User: The target is a helix-turn-helix transcriptional regulator from Bacillales.
Target sequence: MDFTSTVKNILSQNGMKNAELARQAGYSSQHIHDLLSGDRRWNEDSMNKVCDVLGIKVNYQTTESNVEVINQVDCSH
Starting nanobody, numbered sequentially: QVQLVESGGGLVQAGGSLRLSCAASGFTFDLDIMYWYRQAPGKEREWVAAIEVDRGIAEYADSVKGRFTISRDNAKNTVYLQMNSLKPEDTAVYYCYVYDGVKYWGQGTQVTVSA

The two are predicted to dock like this:
């Protein structure tokens, strides 16, 4: 999944361990493990909290040449 | 090259105790979190406990809280699972586990708790 890979890449770039992500996002280490390993699905709460920690913005686009839509549930803000 | 070796399993009566060990070797990266999982016959493997290697902060499944204690020695390469007040439902193969984008499993050690 693109979101999971994005999180993994940012953790690698920042040198942040999974345990630290869990602490900052307010999840258990097991919960973060399951999200990153694919054993648990992301939901709005987990995506928002992880996006807040890592500074990730999630944007949505339509397939019909529409302008990019800034989601009001932006994880970084 | 990467190995996780569990030991300390055995047969014990209900109410008894066992201590499991997991020795890690061959890793070329800093370990982050070490885990214990278990699998009872005919059931899916389930998480039991985890310890953050650097800070020693432990987490437990609800079913073992207050009875099991995960710990790590100062050498960083071995974790223990102290299992107290054992119940027949704790009977399982216990696995040591590490994740770093790849899943690493030990061979498992059998724990059998008789009524």

Advisor: All structures and outcomes here are model predictions, untested by experiment.

User: Gain, loss or no change from L31D with Y97S?

Advisor: A large predicted loss. In the starting binder, Leu31 grazes target Lys17, while Tyr97 in CDR3 lies against target His33 and hydrogen-bonds to it. The candidate cannot be placed reliably. Losing the ring may matter, but neither mutation is isolated.

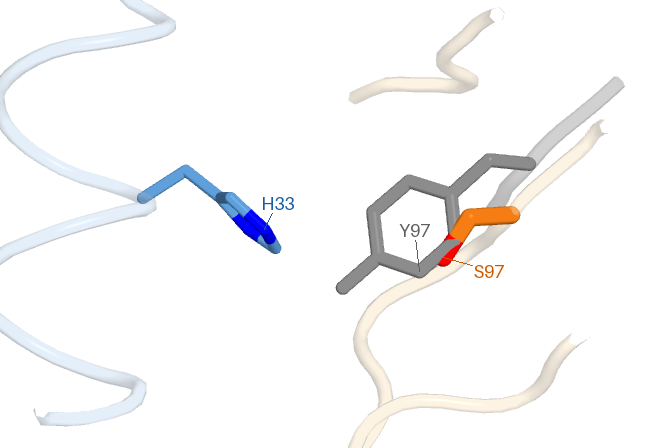
Y97S beside target His33, with the old side chain gray, the new one orange and target residues blue. Each close-up shows one of several predicted models, with close polar atoms joined by dashes; the description keeps to bonds found in a majority of the models.

User: How does E59Y rate for binding?

Advisor: Very harmful, by prediction. Binder Glu59 in CDR2 rests against target Ser28 and Ser29, hydrogen-bonding to Ser29 and the backbone of Ser29 and Gln30. Tyrosine yields no dependable pose, perhaps because a bulky ring cannot reproduce the carboxylate's bonds.

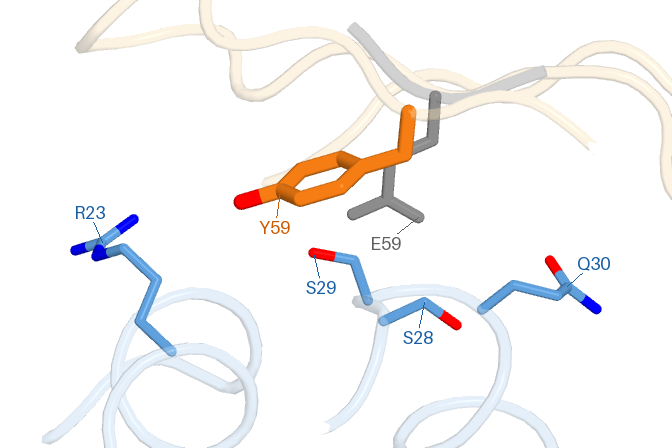
E59Y with target Arg23, Ser28, Ser29 and Gln30.

User: Is Y97H likely to make the binder stickier?

Advisor: No, predicted binding is about unchanged, so the incumbent stays. Histidine keeps both the packing and the hydrogen bond with target His33, suggesting that either polar ring serves.

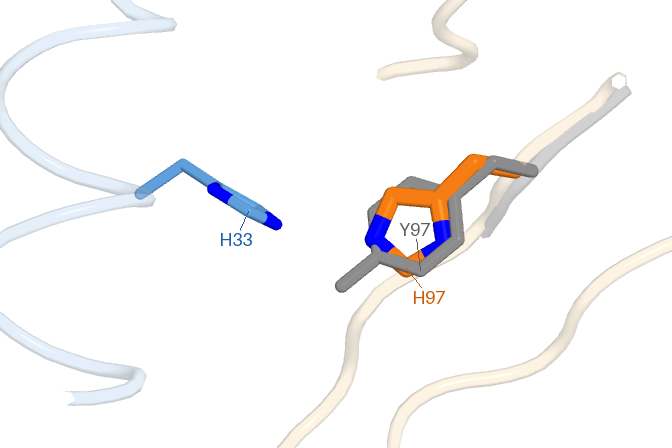
Y97H beside target His33.

User: With E52Y and Y97A, should we expect improvement?

Advisor: No, expect a steep decline. Binder Glu52 in CDR2 touches target Ala19 and forms a salt bridge with Arg23. This candidate removes both that charge and the ring facing target His33, and its placement is uncertain. Either mutation could be responsible.

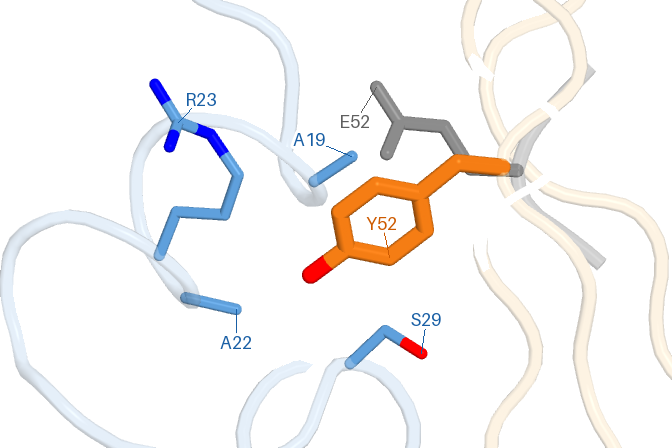
E52Y with target Ala19, Ala22, Arg23 and Ser29.

User: Is R55V a gain, a loss or neither?

Advisor: A predicted loss. Binder Arg55 in CDR2 leans on target Arg23 despite their like charges. Valine removes the repulsion but hardly reaches that residue, so the packing seems worth keeping.

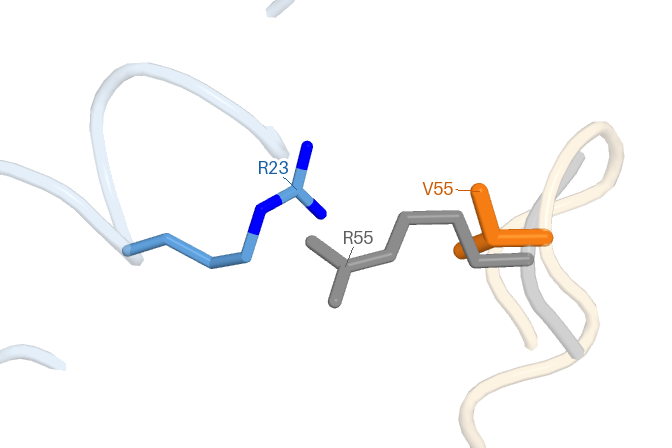
R55V beside target Arg23.

User: Rate Y35F together with D54L.

Advisor: Beneficial in the model, making this the incumbent. Without its hydroxyl, binder residue 35 in CDR1 contacts target Gln30 as well as His33. In CDR2, Leu54 gives up aspartate's salt bridge to target Lys17 and finds no lasting partner. The added packing may explain the gain, though this pair alone cannot show that.

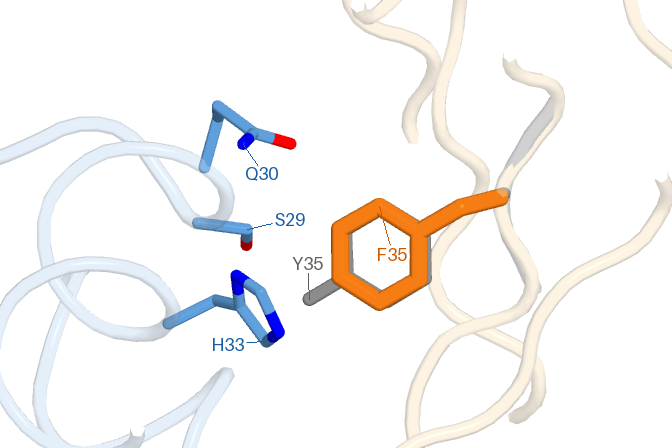
Y35F with target Ser29, Gln30 and His33.

User: Would R55Y make the binder stickier?

Advisor: Yes, it is predicted to be stickier and is carried forward. Tyrosine retains the packing against target Arg23 without a positive charge. It plausibly offers the reach valine lacks, and aromatic rings suit arginine's flat, charged end.

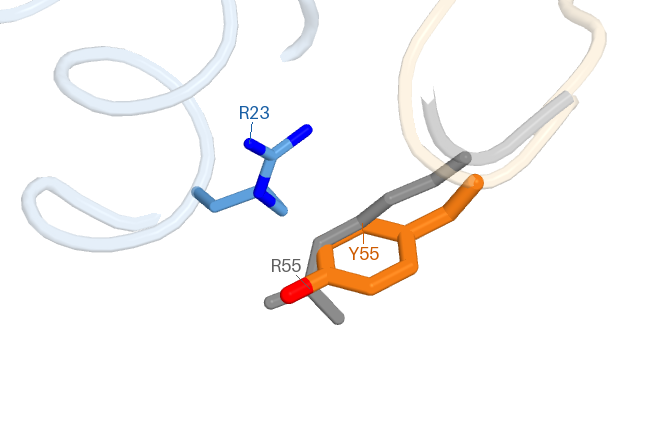
R55Y beside target Arg23.

User: Should we expect Y99E with K103M to help?

Advisor: No, expect a large decline. In CDR3, Tyr99 nestles against target His33, Leu36 and Ser37, hydrogen-bonding to Lys8 and the Leu36 backbone. Glutamate manages only a hydrogen bond to His33, while binder Tyr97 loses its own. Met103 also forfeits lysine's salt bridge to target Asp39. New contacts in the other loops apparently cannot compensate.

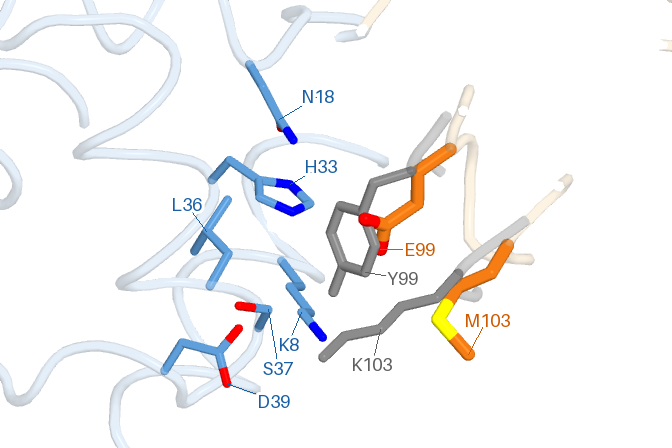
Y99E and K103M with target Lys8, His33, Leu36, Ser37 and Asp39.

User: Gain, loss or no change from F35Y?

Advisor: A large computed loss. With the hydroxyl restored, the ring still meets target His33 but loses Gln30. This isolates binder position 35 and supports phenylalanine's role in the earlier gain; the hydroxyl may fit poorly here.

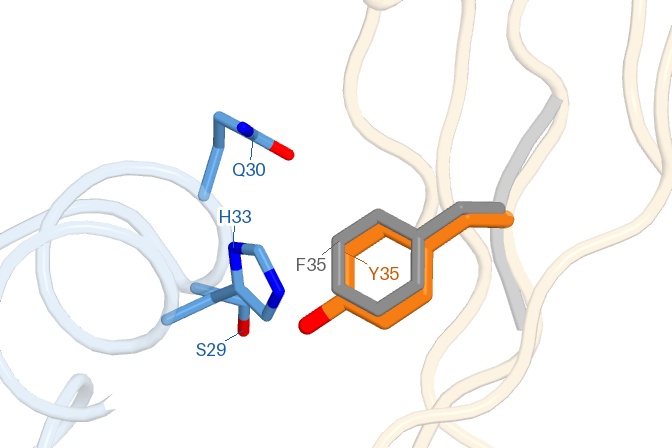
F35Y with target Ser29, Gln30 and His33.

User: How would you rate I33E with E52D?

Advisor: Very harmful, the model suggests. Binder Ile33 in CDR1 sits against target Ala19 and Ser29; glutamate keeps the first contact and hydrogen-bonds to Ser29. The shorter Asp52 retains its contacts with target Ala19 and Arg23. Binder Tyr37, Trp47 and Glu59 lose hydrogen bonds to target Gln30, but the contacts do not clearly explain so large a drop.

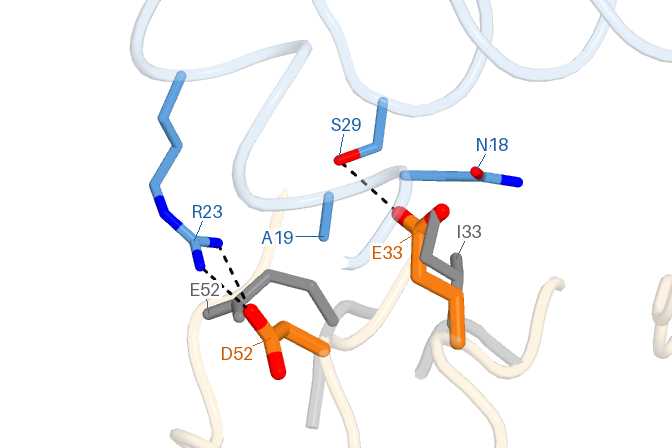
I33E and E52D with target Asn18, Ala19, Arg23 and Ser29.

User: Are E52Q and L54D likely to tighten binding?

Advisor: Yes, tighter binding is predicted, and this candidate becomes the incumbent. Binder Gln52 still touches target Ala19, and trades the Arg23 salt bridge for packing there and hydrogen bonds to Arg23 and Ser29. Binder Asp54 takes over the bridge, where leucine only brushed Arg23, so the mutations may cooperate. The same three bonds to target Gln30 disappear here too, suggesting they are dispensable.

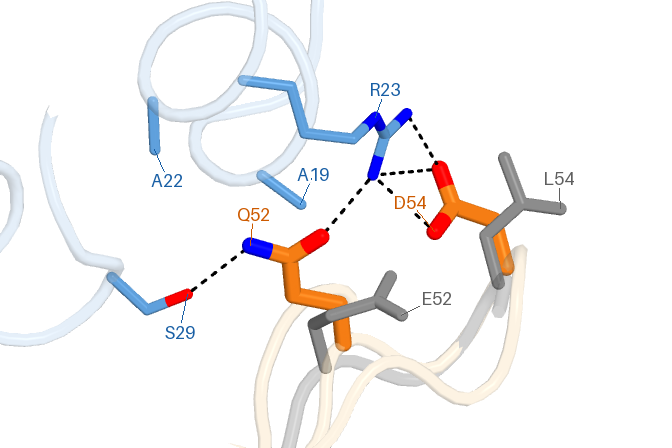
E52Q and L54D with target Ala19, Ala22, Arg23 and Ser29.

User: If we introduce D32L and D54S, should the binder improve?

Advisor: No, expect a sharp decline. Binder Asp32 in CDR1 contacts target Lys17 and Asn18 and hydrogen-bonds to the backbone of Asn18 and Ala19, while binder Asp54 pairs with target Arg23. Without these two carboxylates, which may act as anchors, no convincing pose emerges.

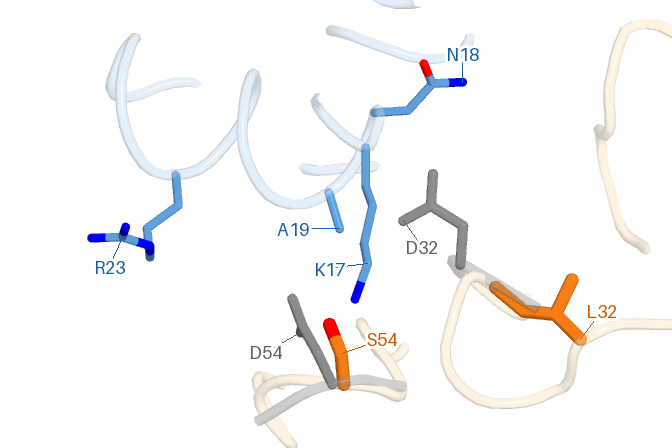
D32L and D54S with target Lys17, Asn18, Ala19 and Arg23.

User: Do Y55N and E59L bring a gain, a loss or neither?

Advisor: A heavy predicted loss. Asparagine removes the ring against target Arg23, and leucine cannot make glutamate's hydrogen bonds to target Ser29. Both could hurt, but the modelled complex is too uncertain to show new contacts.

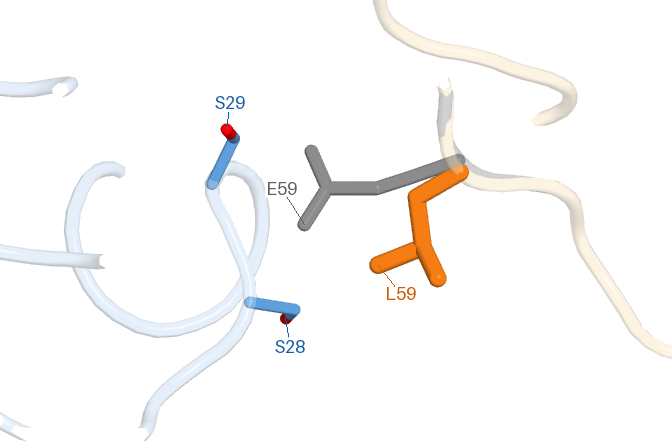
E59L, overlaid on the earlier design's pose, with target Ser28 and Ser29.

User: Rate K103H for binding.

Advisor: Strongly harmful, as modelled. The salt bridge to target Asp39 vanishes, and histidine only skims target Ser37, probably being too short and mostly uncharged. Binder Gln52 and Asp54 also lose their bonds to target Arg23, although new bonds form elsewhere.

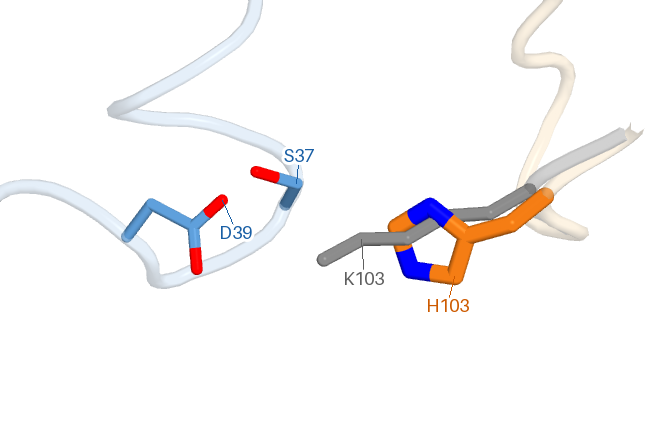
K103H with target Ser37 and Asp39.

User: Is the binder likely to be stickier with I33M and F35W?

Advisor: No, it is predicted to be far less sticky. Binder Met33 keeps target Ala19 and Ser29 but loses Asn18. Binder Trp35 keeps target His33 but exchanges packing against Ser29 and Gln30 for a Gln30 hydrogen bond. Contacts with target Arg23 also thin out, so the altered shapes may shift the binder.

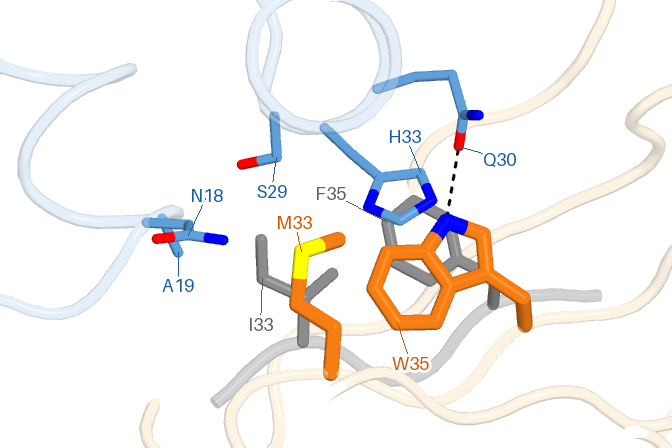
I33M and F35W with target Asn18, Ala19, Ser29, Gln30 and His33.

User: Should we expect improvement from I33N?

Advisor: No, expect a major decline. Asparagine replaces isoleucine's packing against target Asn18, Ala19 and Ser29 with a hydrogen bond to Ser29, and binder Asp54 switches from target Arg23 to Lys17. Nonpolar fit seems to matter more here than an added polar bond.

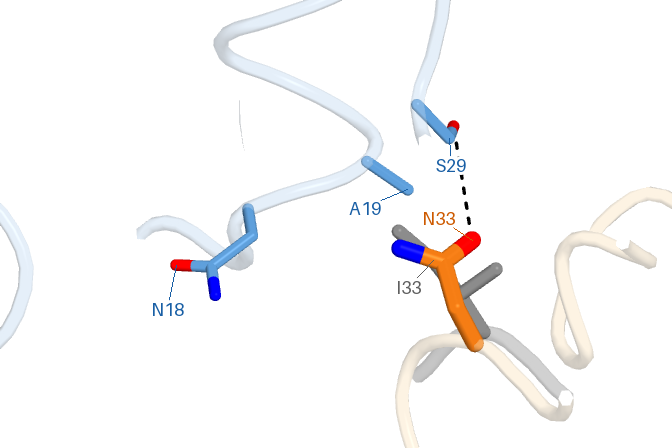
I33N with target Asn18, Ala19 and Ser29.

User: Gain, loss or no change from D32Y?

Advisor: A predicted loss. Tyrosine makes no stable contact, surrendering aspartate's packing and its bonds to the backbone of target Asn18 and Ala19. Binder Leu31 and Asp54 pick up target Lys17, apparently without making up the difference. A small hydrogen-bond acceptor probably suits this backbone better.

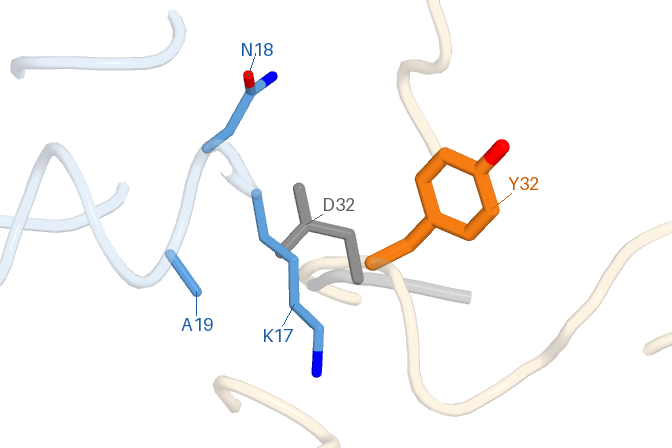
D32Y with target Lys17, Asn18 and Ala19.

User: Which design is best overall?

Advisor: The incumbent carrying Y35F, E52Q and R55Y, with Asp54 restored, is predicted to bind far better than the start and has a confidently modelled interface.
Its sequence: QVQLVESGGGLVQAGGSLRLSCAASGFTFDLDIMFWYRQAPGKEREWVAAIQVDYGIAEYADSVKGRFTISRDNAKNTVYLQMNSLKPEDTAVYYCYVYDGVKYWGQGTQVTVSA

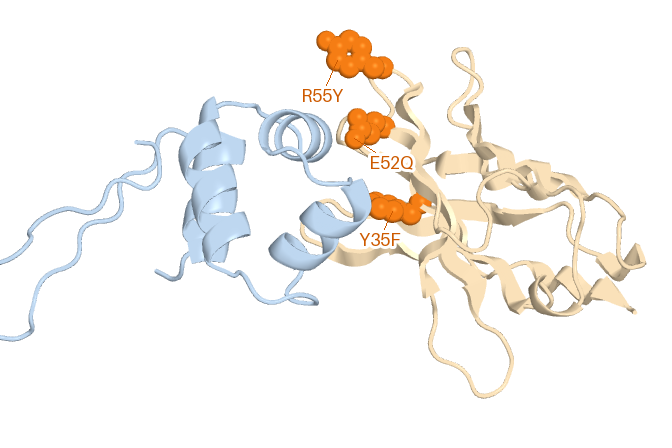
The final complex, with the target pale blue, the binder pale orange and side chains differing from the start as orange spheres.

User: What does this target want from a binder?

Advisor: In CDR1, the predictions favor a small carboxylate at 32 for the backbone of target Asn18 and Ala19, nonpolar Ile33 beside it, and phenylalanine at 35 against target Ser29, Gln30 and His33.

In CDR2, they favor surrounding target Arg23 with an amide at 52, an acid at 54 and an aromatic ring at 55, while Glu59 hydrogen-bonds to target Ser29.

In CDR3, they favor tyrosine or histidine at 97 for target His33, Tyr99 for the patch around target Lys8 and Leu36, and a long positive side chain at 103 for target Asp39.

They disfavor tyrosine at binder positions 32, 35 and 59, asparagine at 33, valine at 55 and histidine at 103. The preferences at 52, 54 and 99 are less certain, since those positions change only in paired mutations.